# Designing a minibinder against elongation factor Ts

The target is translation elongation factor Ts from Actinomycetes, possibly a single domain of it. The site is mainly a β-sheet, with an edge strand whose backbone is open to pairing and a face that offers hydrophobic side chains.

Target sequence: MAAITAALIKQVREDTGAGMMDVKKALTEAEGDVARAKEIIRAKGIQAAGKREGRKAQEGTIASKVIESAEGQTGYAVELNSETDFVAKTPKFVEFADTVLGYAVAADANNADELLASNAEDGTVKVAVEEAAALFGEHVKVGQFAKISGPDVEIYAHKK

Starting binder, 63 residues: RLPPALRPLFTPEVEEGVLIVLTYYDEEGRRRYPVAFLYMYRENGEAVTRLLEFDPEDNEAQQ

This is the structural model for those sequences.
């Protein structure tokens, strides 16, 4: 039963970015254990966003970039899905995901449907993605999509 | 470069992920809160997208 001190609260707040009340609650629940308090905060944060409804396992890769824009900067992220991780991890599939991202940037797409309807080199992105199935021997689709604009946009990418 | 408060989002269970952080500044160039970010990741074959906001002052006021 370690005392919950201002220093401990400050440490966890700096390490997690959580609000003071959430940090204090997490430290109280964890009885002053910093590692456990951080895990409580992470689990709460994970549950705050969209739920994993319709959780068909889909393999894929995520392409992302930041560009200069009228708002300052715009960040885009596009997930491209395949049936297997074998295809999803191949360099040609990753390159195609980057190509699809480029189409999203050029069209300034706001969502996956706008991306699919936008122009590719020889028709729409939808057609390009459909034709990719023949190249890769698997079904291919656009999955998650994100676009955010503002004065300062940074992207942090992680791969195992 | 990744803010330390956000490092716990990329646990060993996360296979691939992208975090997009949007920051606003006041006229003096100081960071305004809340800071918004979008977190898109895959964990054990599942796709997850989250939109998160961080505001230390609002967390106290909202509690």
């Amino acid at each position: 039963m370690a005392a919950i001190t201002a220093a401990l609260i400050k440490q966890v707040r700096e390490d997690t970015g959580a609000g003071m009340m959430d940090v204090k609650k997490a430290l109280t629940e964890a009885e002053g254990d910093v590692a456990r308090a951080k895990e409580i905060i992470r689990a709460k944060g994970i549950q705050a966003a969209g739920k994993r409804e319709g959780r068909k396992a889909q393999e894929g890769t995520i392409a992302s970039k930041v560009i200069e824009s009228a708002e300052g900067q715009t960040g885009y992220a596009v997930e491209l899905n395949s049936e297997t991780d074998f295809v999803a991890k191949t360099p040609k599939f990753v390159e195609f995901a980057d190509t699809v991202l480029g189409y999203a940037v050029a069209a300034d797409a706001n969502n996956a449907d706008e991306l699919l309807a936008s122009n590719a080199e020889d028709g729409t992105v939808k057609v390009a993605v459909e034709e990719a199935a023949a190249l890769f021997g698997e079904h291919v689709k656009v999955g998650q999509f994100a676009k955010i604009s503002g004065p300062d946009v940074e992207i942090y990418a992680h791969k195992k | 470069r990744l803010p330390p408060a956000l490092r716990p989002l990329f646990t060993p269970e996360v296979e691939e992920g992208v975090l997009i952080v949007l920051t606003y500044y006041d006229e003096e160039g100081r960071r305004r809160y809340p800071v918004a970010f979008l977190y898109m990741y895959r964990e054990n074959g599942e796709a997850v997208t989250r939109l998160l906001e961080f505001d230390p002052e609002d967390n106290e006021a909202q509690q």

The binder's first strand pairs with target residues Asp152 to Lys160, while its third and fourth strands lie near the target's Gln144. Each design edits the best so far, called the incumbent. All structures and outcomes here come from a prediction model's interface scoring, not from experiment.

## The flanking loop and fourth strand

What happens when the starting binder receives P12D and T49H?

Result: The design is about as likely to bind, by the model. In a shifted pose, Asp12 loses proline's backbone hydrogen bond to the target's Lys160, while His49 keeps one of threonine's two to Gln144. Both lost bonds seem dispensable, and the incumbent stays.

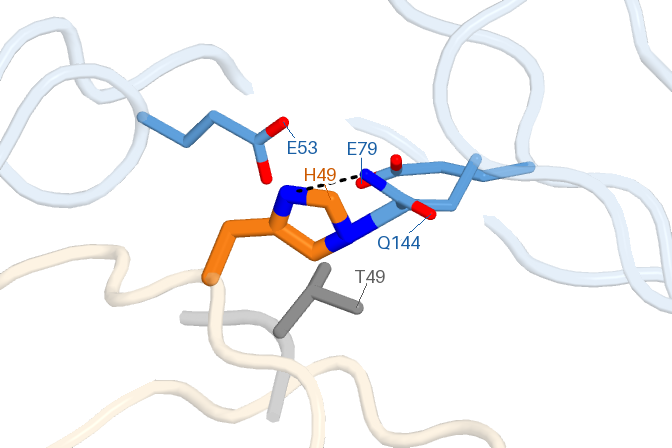
T49H near the target's Glu53, Glu79 and Gln144, with the old side chain gray, the new orange and the target blue. Throughout, dashed lines are the polar contacts of just the one model drawn; only those that persist from model to model count as bonds in the text.

How do E46K and A47D fare on the fourth strand?

Result: The predicted effect is neutral. Glu46 only grazes the target's Arg55, and Lys46 finds no partner. Asp47 rests against Gln144 as alanine did, and its charge near the target's Glu79 carries no evident net cost.

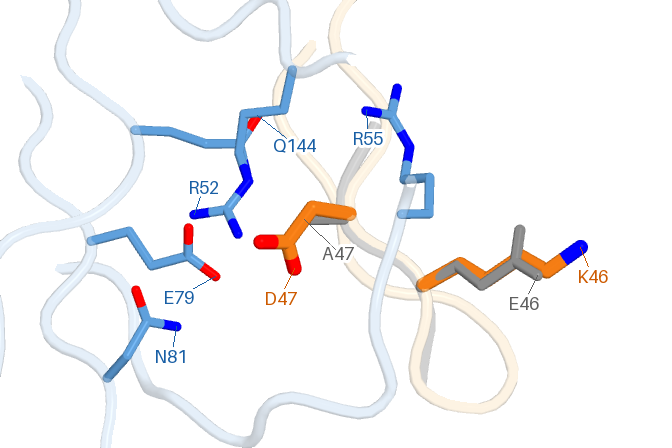
A47D and E46K near the target's Arg55, Glu79 and Gln144.

What about R1L with L51I?

Result: The score hardly moves. Leu1 gives up arginine's backbone hydrogen bond to the target's Tyr156, suggesting that this terminal contact matters little. Neither residue at binder position 51 holds a contact.

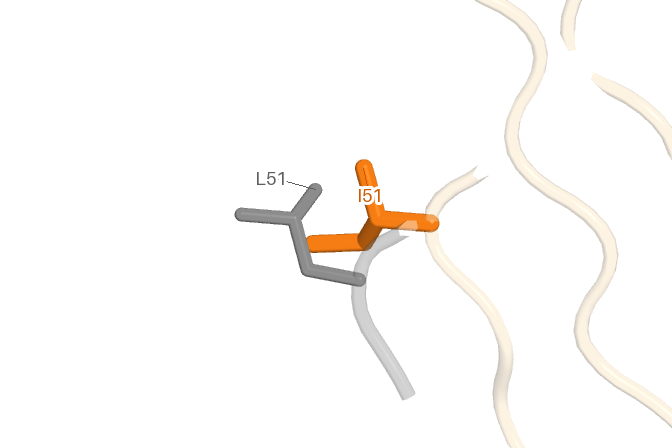
L51I, with no target residue close enough to draw.

Do F10V and F54K change anything?

Result: Predicted binding stays level. Val10 lies against the target's His158 as the larger phenylalanine did, and position 54 remains out of contact. The shifted pose loses the binder's Arg1 bond to Tyr156 and Val18's contact with Ala157.

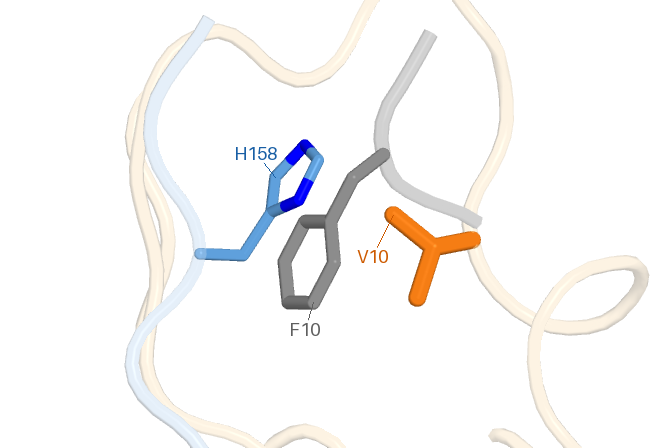
F10V beside the target's His158.

What comes of A5M and P8G in the binder's helix, together with E46D?

Result: The design ties with the incumbent by the score. Neither helix position engages the target before or after, and Asp46 loses only a glancing touch on Arg55.

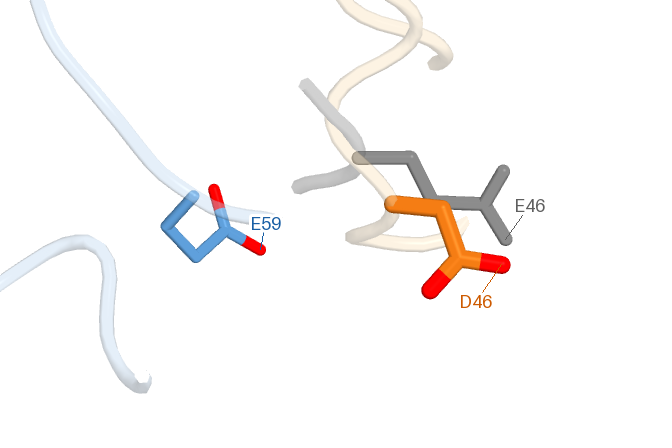
E46D near the target's Glu59.

## The paired strand and its surroundings

How does the binder respond to E16K, G17E and F54D?

Result: It is far less likely to bind, by the model, and no reliable pose emerges. In the incumbent, Glu16 hydrogen-bonds to the target's Thr61 and Ile62 backbone and lies against Lys159, which a lysine might repel. Gly17 pairs with His158, where a side chain may not fit. Position 54 has no contact to lose, making the strand edits the likelier causes.

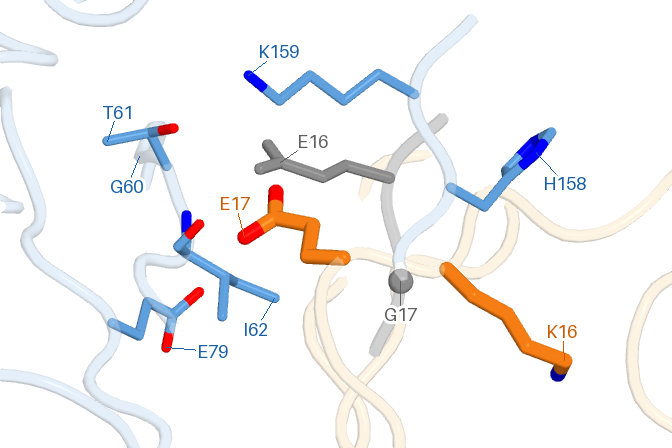
G17E and E16K on the earlier pose, near the target's Thr61, Ile62, His158 and Lys159.

What follows from I20V, R42H and E46S?

Result: The edits are predicted to destabilize the complex, leaving its pose uncertain. Valine may fill less of the space Ile20 occupies against the target's Ile148 and Ile155. Histidine probably cannot replace Arg42's salt bridge to Glu79 and hydrogen bond to the Gln58 backbone. Glu46 has little contact to lose.

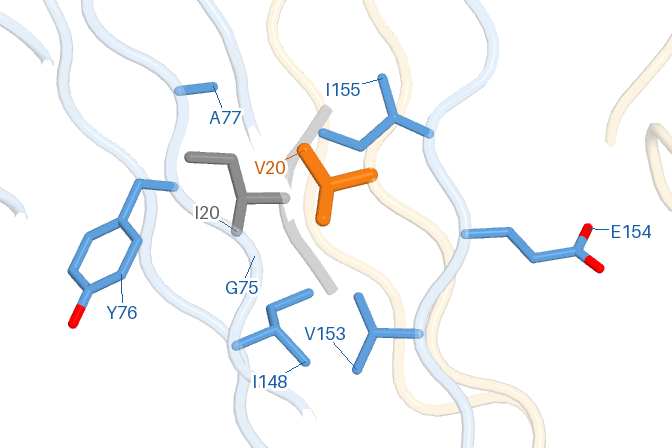
I20V among the target's Ala77, Ile148 and Ile155.

Where do P8M, R50T and F54M leave the design?

Result: It is expected to bind much like the incumbent. Neither methionine engages the target, and position 50 merely trades faint contacts with Gln47 and Arg52 for one with Gly19.

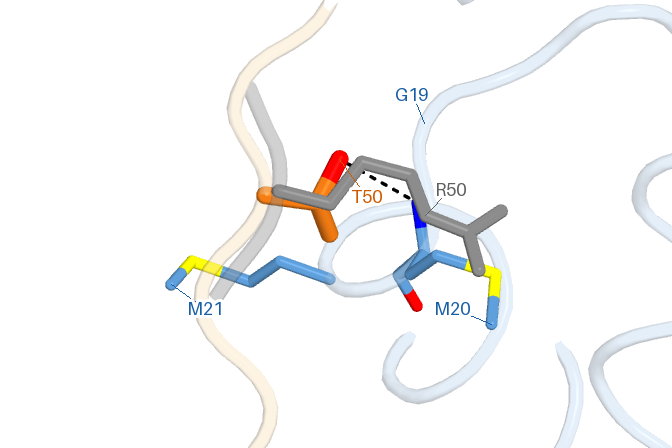
R50T near the target's Gly19, Met20 and Met21.

What do L2E, E15Q and L19Y do together?

Result: The design is inferior by the score, with no dependable pose. Glutamate puts a charge where Leu2 covered the target's Tyr156. Glu15 and Leu19 pair through their backbones with Lys160 and Tyr156, bonds that the new residues could in principle keep, although a bulky Tyr19 might crowd the pairing.

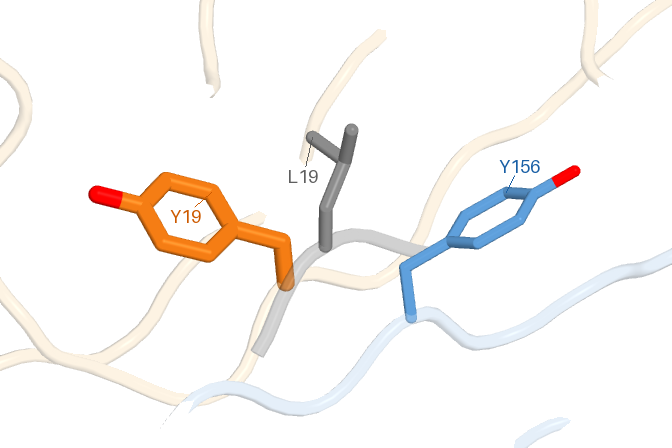
L19Y on the earlier pose, beside the target's Tyr156.

And if the edits are A5S and L19A?

Result: The predicted effect is negligible, so neither is kept. Ala19 preserves the backbone pairing with the target's Tyr156, suggesting that leucine's side chain is unnecessary. Position 5 stays out of contact, while the binder's Leu6 settles against Tyr156 and Arg1 lets go.

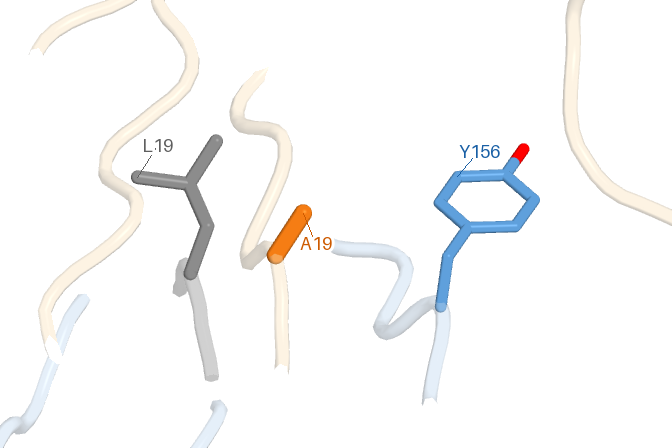
L19A beside the target's Tyr156.

How about P8W, L19W and Q63D?

Result: This is expected to be a weaker binder, and the model cannot place it reliably. Of the three original residues, only Leu19 engages the target, pairing with Tyr156. Considering tyrosine and alanine too, a large ring may fit poorly here, though neither aromatic is tested alone.

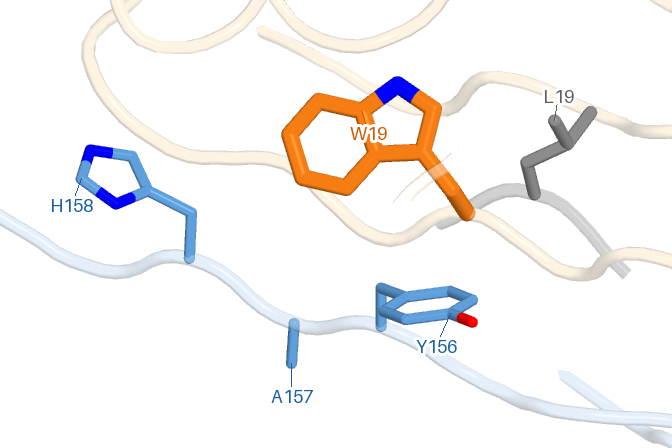
L19W near the target's Tyr156, Ala157 and His158.

What is the effect of E16V with L22M?

Result: The predicted effect is negative, and the pose is unresolved. Valine cannot make Glu16's side-chain hydrogen bonds around the target's Thr61 and Ile62. Flexible methionine may also sit less well than Leu22 against Ile148 and Gly150. Either edit could be responsible.

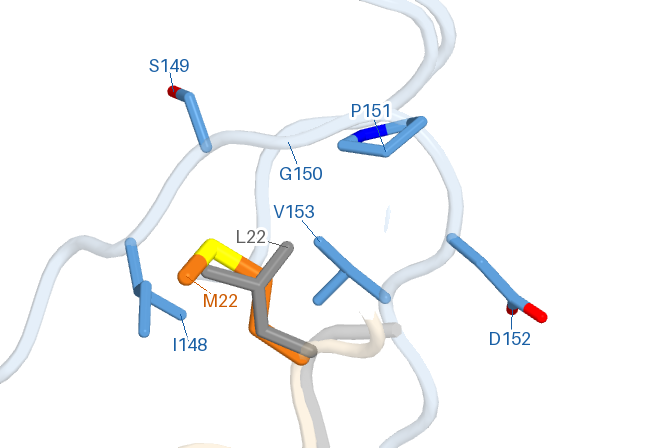
L22M near the target's Ile148, Gly150 and Val153.

## The sheet's edge and face

What happens with V21K, Y41A and T49W?

Result: The design is superior by the score and becomes the incumbent, carrying all three edits forward. Lys21 retains valine's backbone pairing with the target's Glu154 and its contact with Tyr156, and now also lies along Glu154, whose charge may suit it. Position 41 stays marginal, and Trp49 exchanges threonine's bonds to Gln144 for a brush with Gln47.

As the pose shifts, the binder's Glu16 gains a salt bridge to Lys159 and Val18 reaches Ile155, while Val14 loses its bond to His158. No single edit can take the credit.

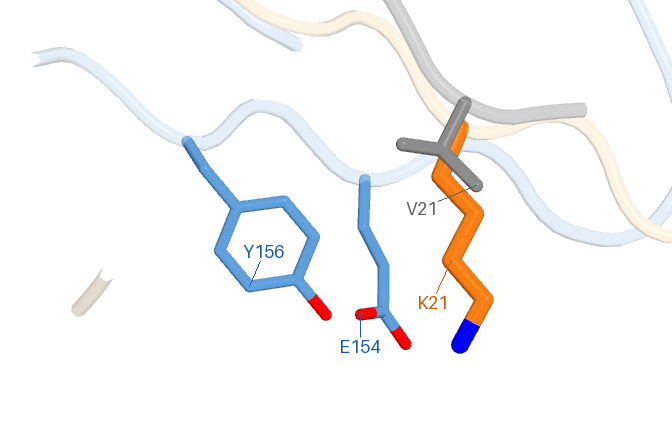
V21K beside the target's Glu154 and Tyr156.

How does this incumbent take G17Q, E27A and W49T?

Result: The edits are predicted to destabilize the complex severely, and no trustworthy pose remains. Glu27 has no stable contact, and Thr49 restores a starting residue in place of a lightly touching tryptophan. Suspicion falls on replacing Gly17, opposite the target's His158, since both designs that do so fall steeply.

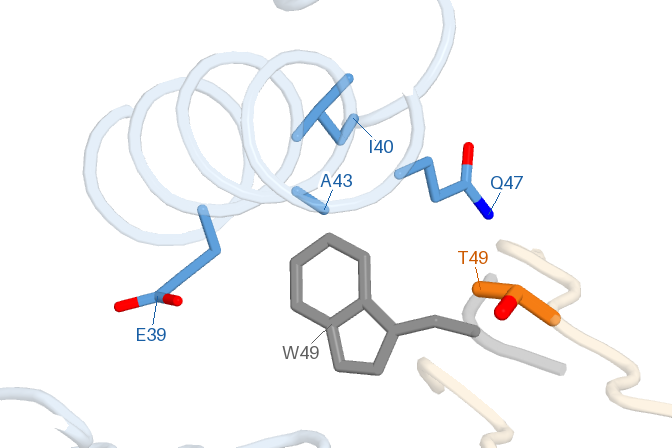
W49T on the earlier pose, near the target's Ile40, Ala43 and Gln47.

What does L19A do when paired with L22N?

Result: The design is expected to be a much stronger binder, and both edits enter the new incumbent. Ala19 keeps its backbone pairing with the target's Tyr156 but gives up leucine's side-chain contact. Asn22 still touches Ile148 and Gly150, adds Val153, and hydrogen-bonds to the Asp152 backbone, which leucine's side chain cannot do.

Elsewhere the binder's Leu6 meets Tyr156, Ile20 reaches Gly75, and Val18 trades Ile155 for Ser64. Glu15 moves away from the like-charged Glu59, and Tyr25 loses its bond to Asp152. Because L19A appeared in a neutral design earlier, Asn22 is the likelier contributor, though the background differs.

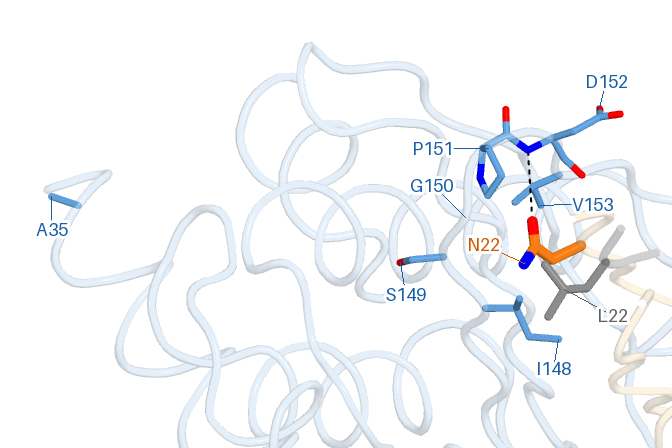
L22N among the target's Ile148, Gly150, Asp152 and Val153.

What do P3F, V14I and V18L bring?

Result: The design is less likely to bind, by the model. Phe3 keeps proline's contact with the target's Tyr156, and Ile14 gains a backbone bond to His158. Leu18 still touches Ile62 and Ser64 but swaps Ala157 for Ile155. The binder's Ala47 and Leu51 gain contacts, while Glu16 loses Thr61 and Leu38 loses Ala77. The larger Leu18 may displace these neighbours, but the edits are not separated.

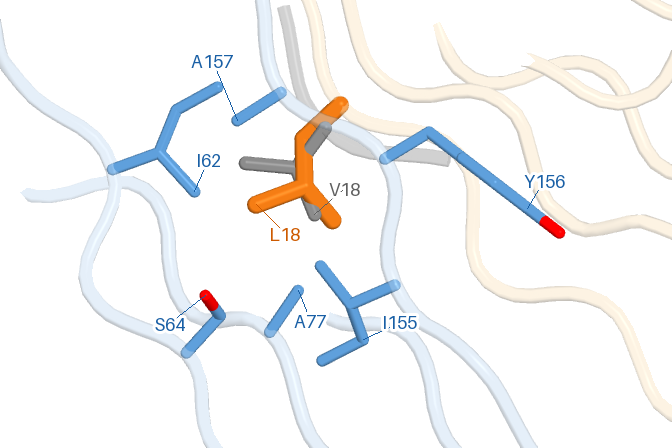
V18L among the target's Ile62, Ser64, Ile155 and Ala157.

Do P8H and V48R make a difference?

Result: The score is essentially unchanged, and the incumbent stays. Neither position engages the target before or after. New contacts from the binder's Ala19 to Tyr156 and Ala47 to Gln58 bring no evident benefit.

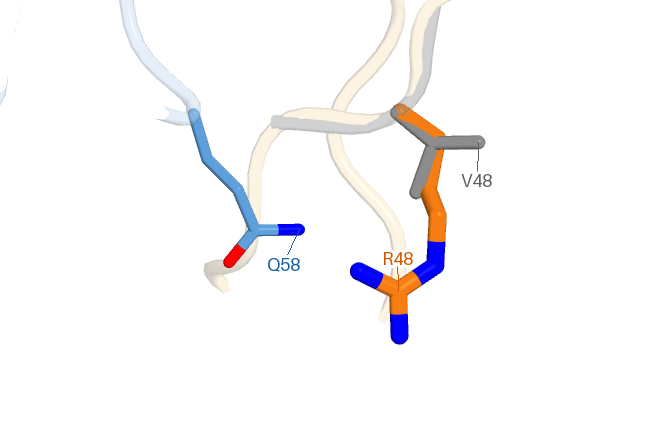
V48R near the target's Gln58.

## The whole interface

The best design carries L19A, V21K, L22N, Y41A and T49W, and is far superior to the start by the score.

Final sequence: RLPPALRPLFTPEVEEGVAIKNTYYDEEGRRRYPVAFLYMARENGEAVWRLLEFDPEDNEAQQ

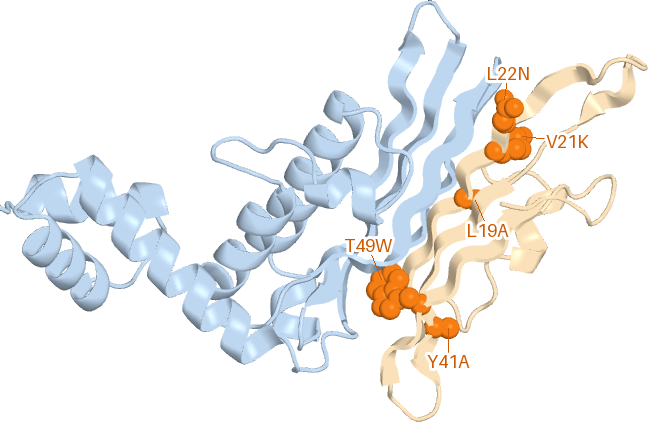
The final complex, with the target pale blue, the binder pale orange and the changed side chains as orange spheres.

In this confidently predicted complex, the binder's Trp49 lies against Gly60, Thr61, Ile62 and Glu79, a fuller role than when first introduced. Its Arg42 forms salt bridges with Glu59 and Asp85.

The predictions favor a binder strand that pairs through positions 15, 17, 19, 21 and 23 with the target's Lys160, His158, Tyr156, Glu154 and Asp152. Along it, they favor glutamate at 16 for hydrogen bonding, glycine at 17, a small residue at 19, lysine at 21 beside Glu154, and asparagine at 22 to reach the Asp152 backbone. Val18 and Ile20 supply hydrophobic contact with the sheet's face, Leu2, Pro3 and Leu6 cover Tyr156, and Arg42 meets an acidic patch.

Although each comes from combined edits, the patterns to avoid are side chains at binder position 17, large rings at 19, loss of the acid at 16, and resizing 18 or 20. Positions 5, 8 and 54 lie outside the modelled interface and appear to offer little to gain.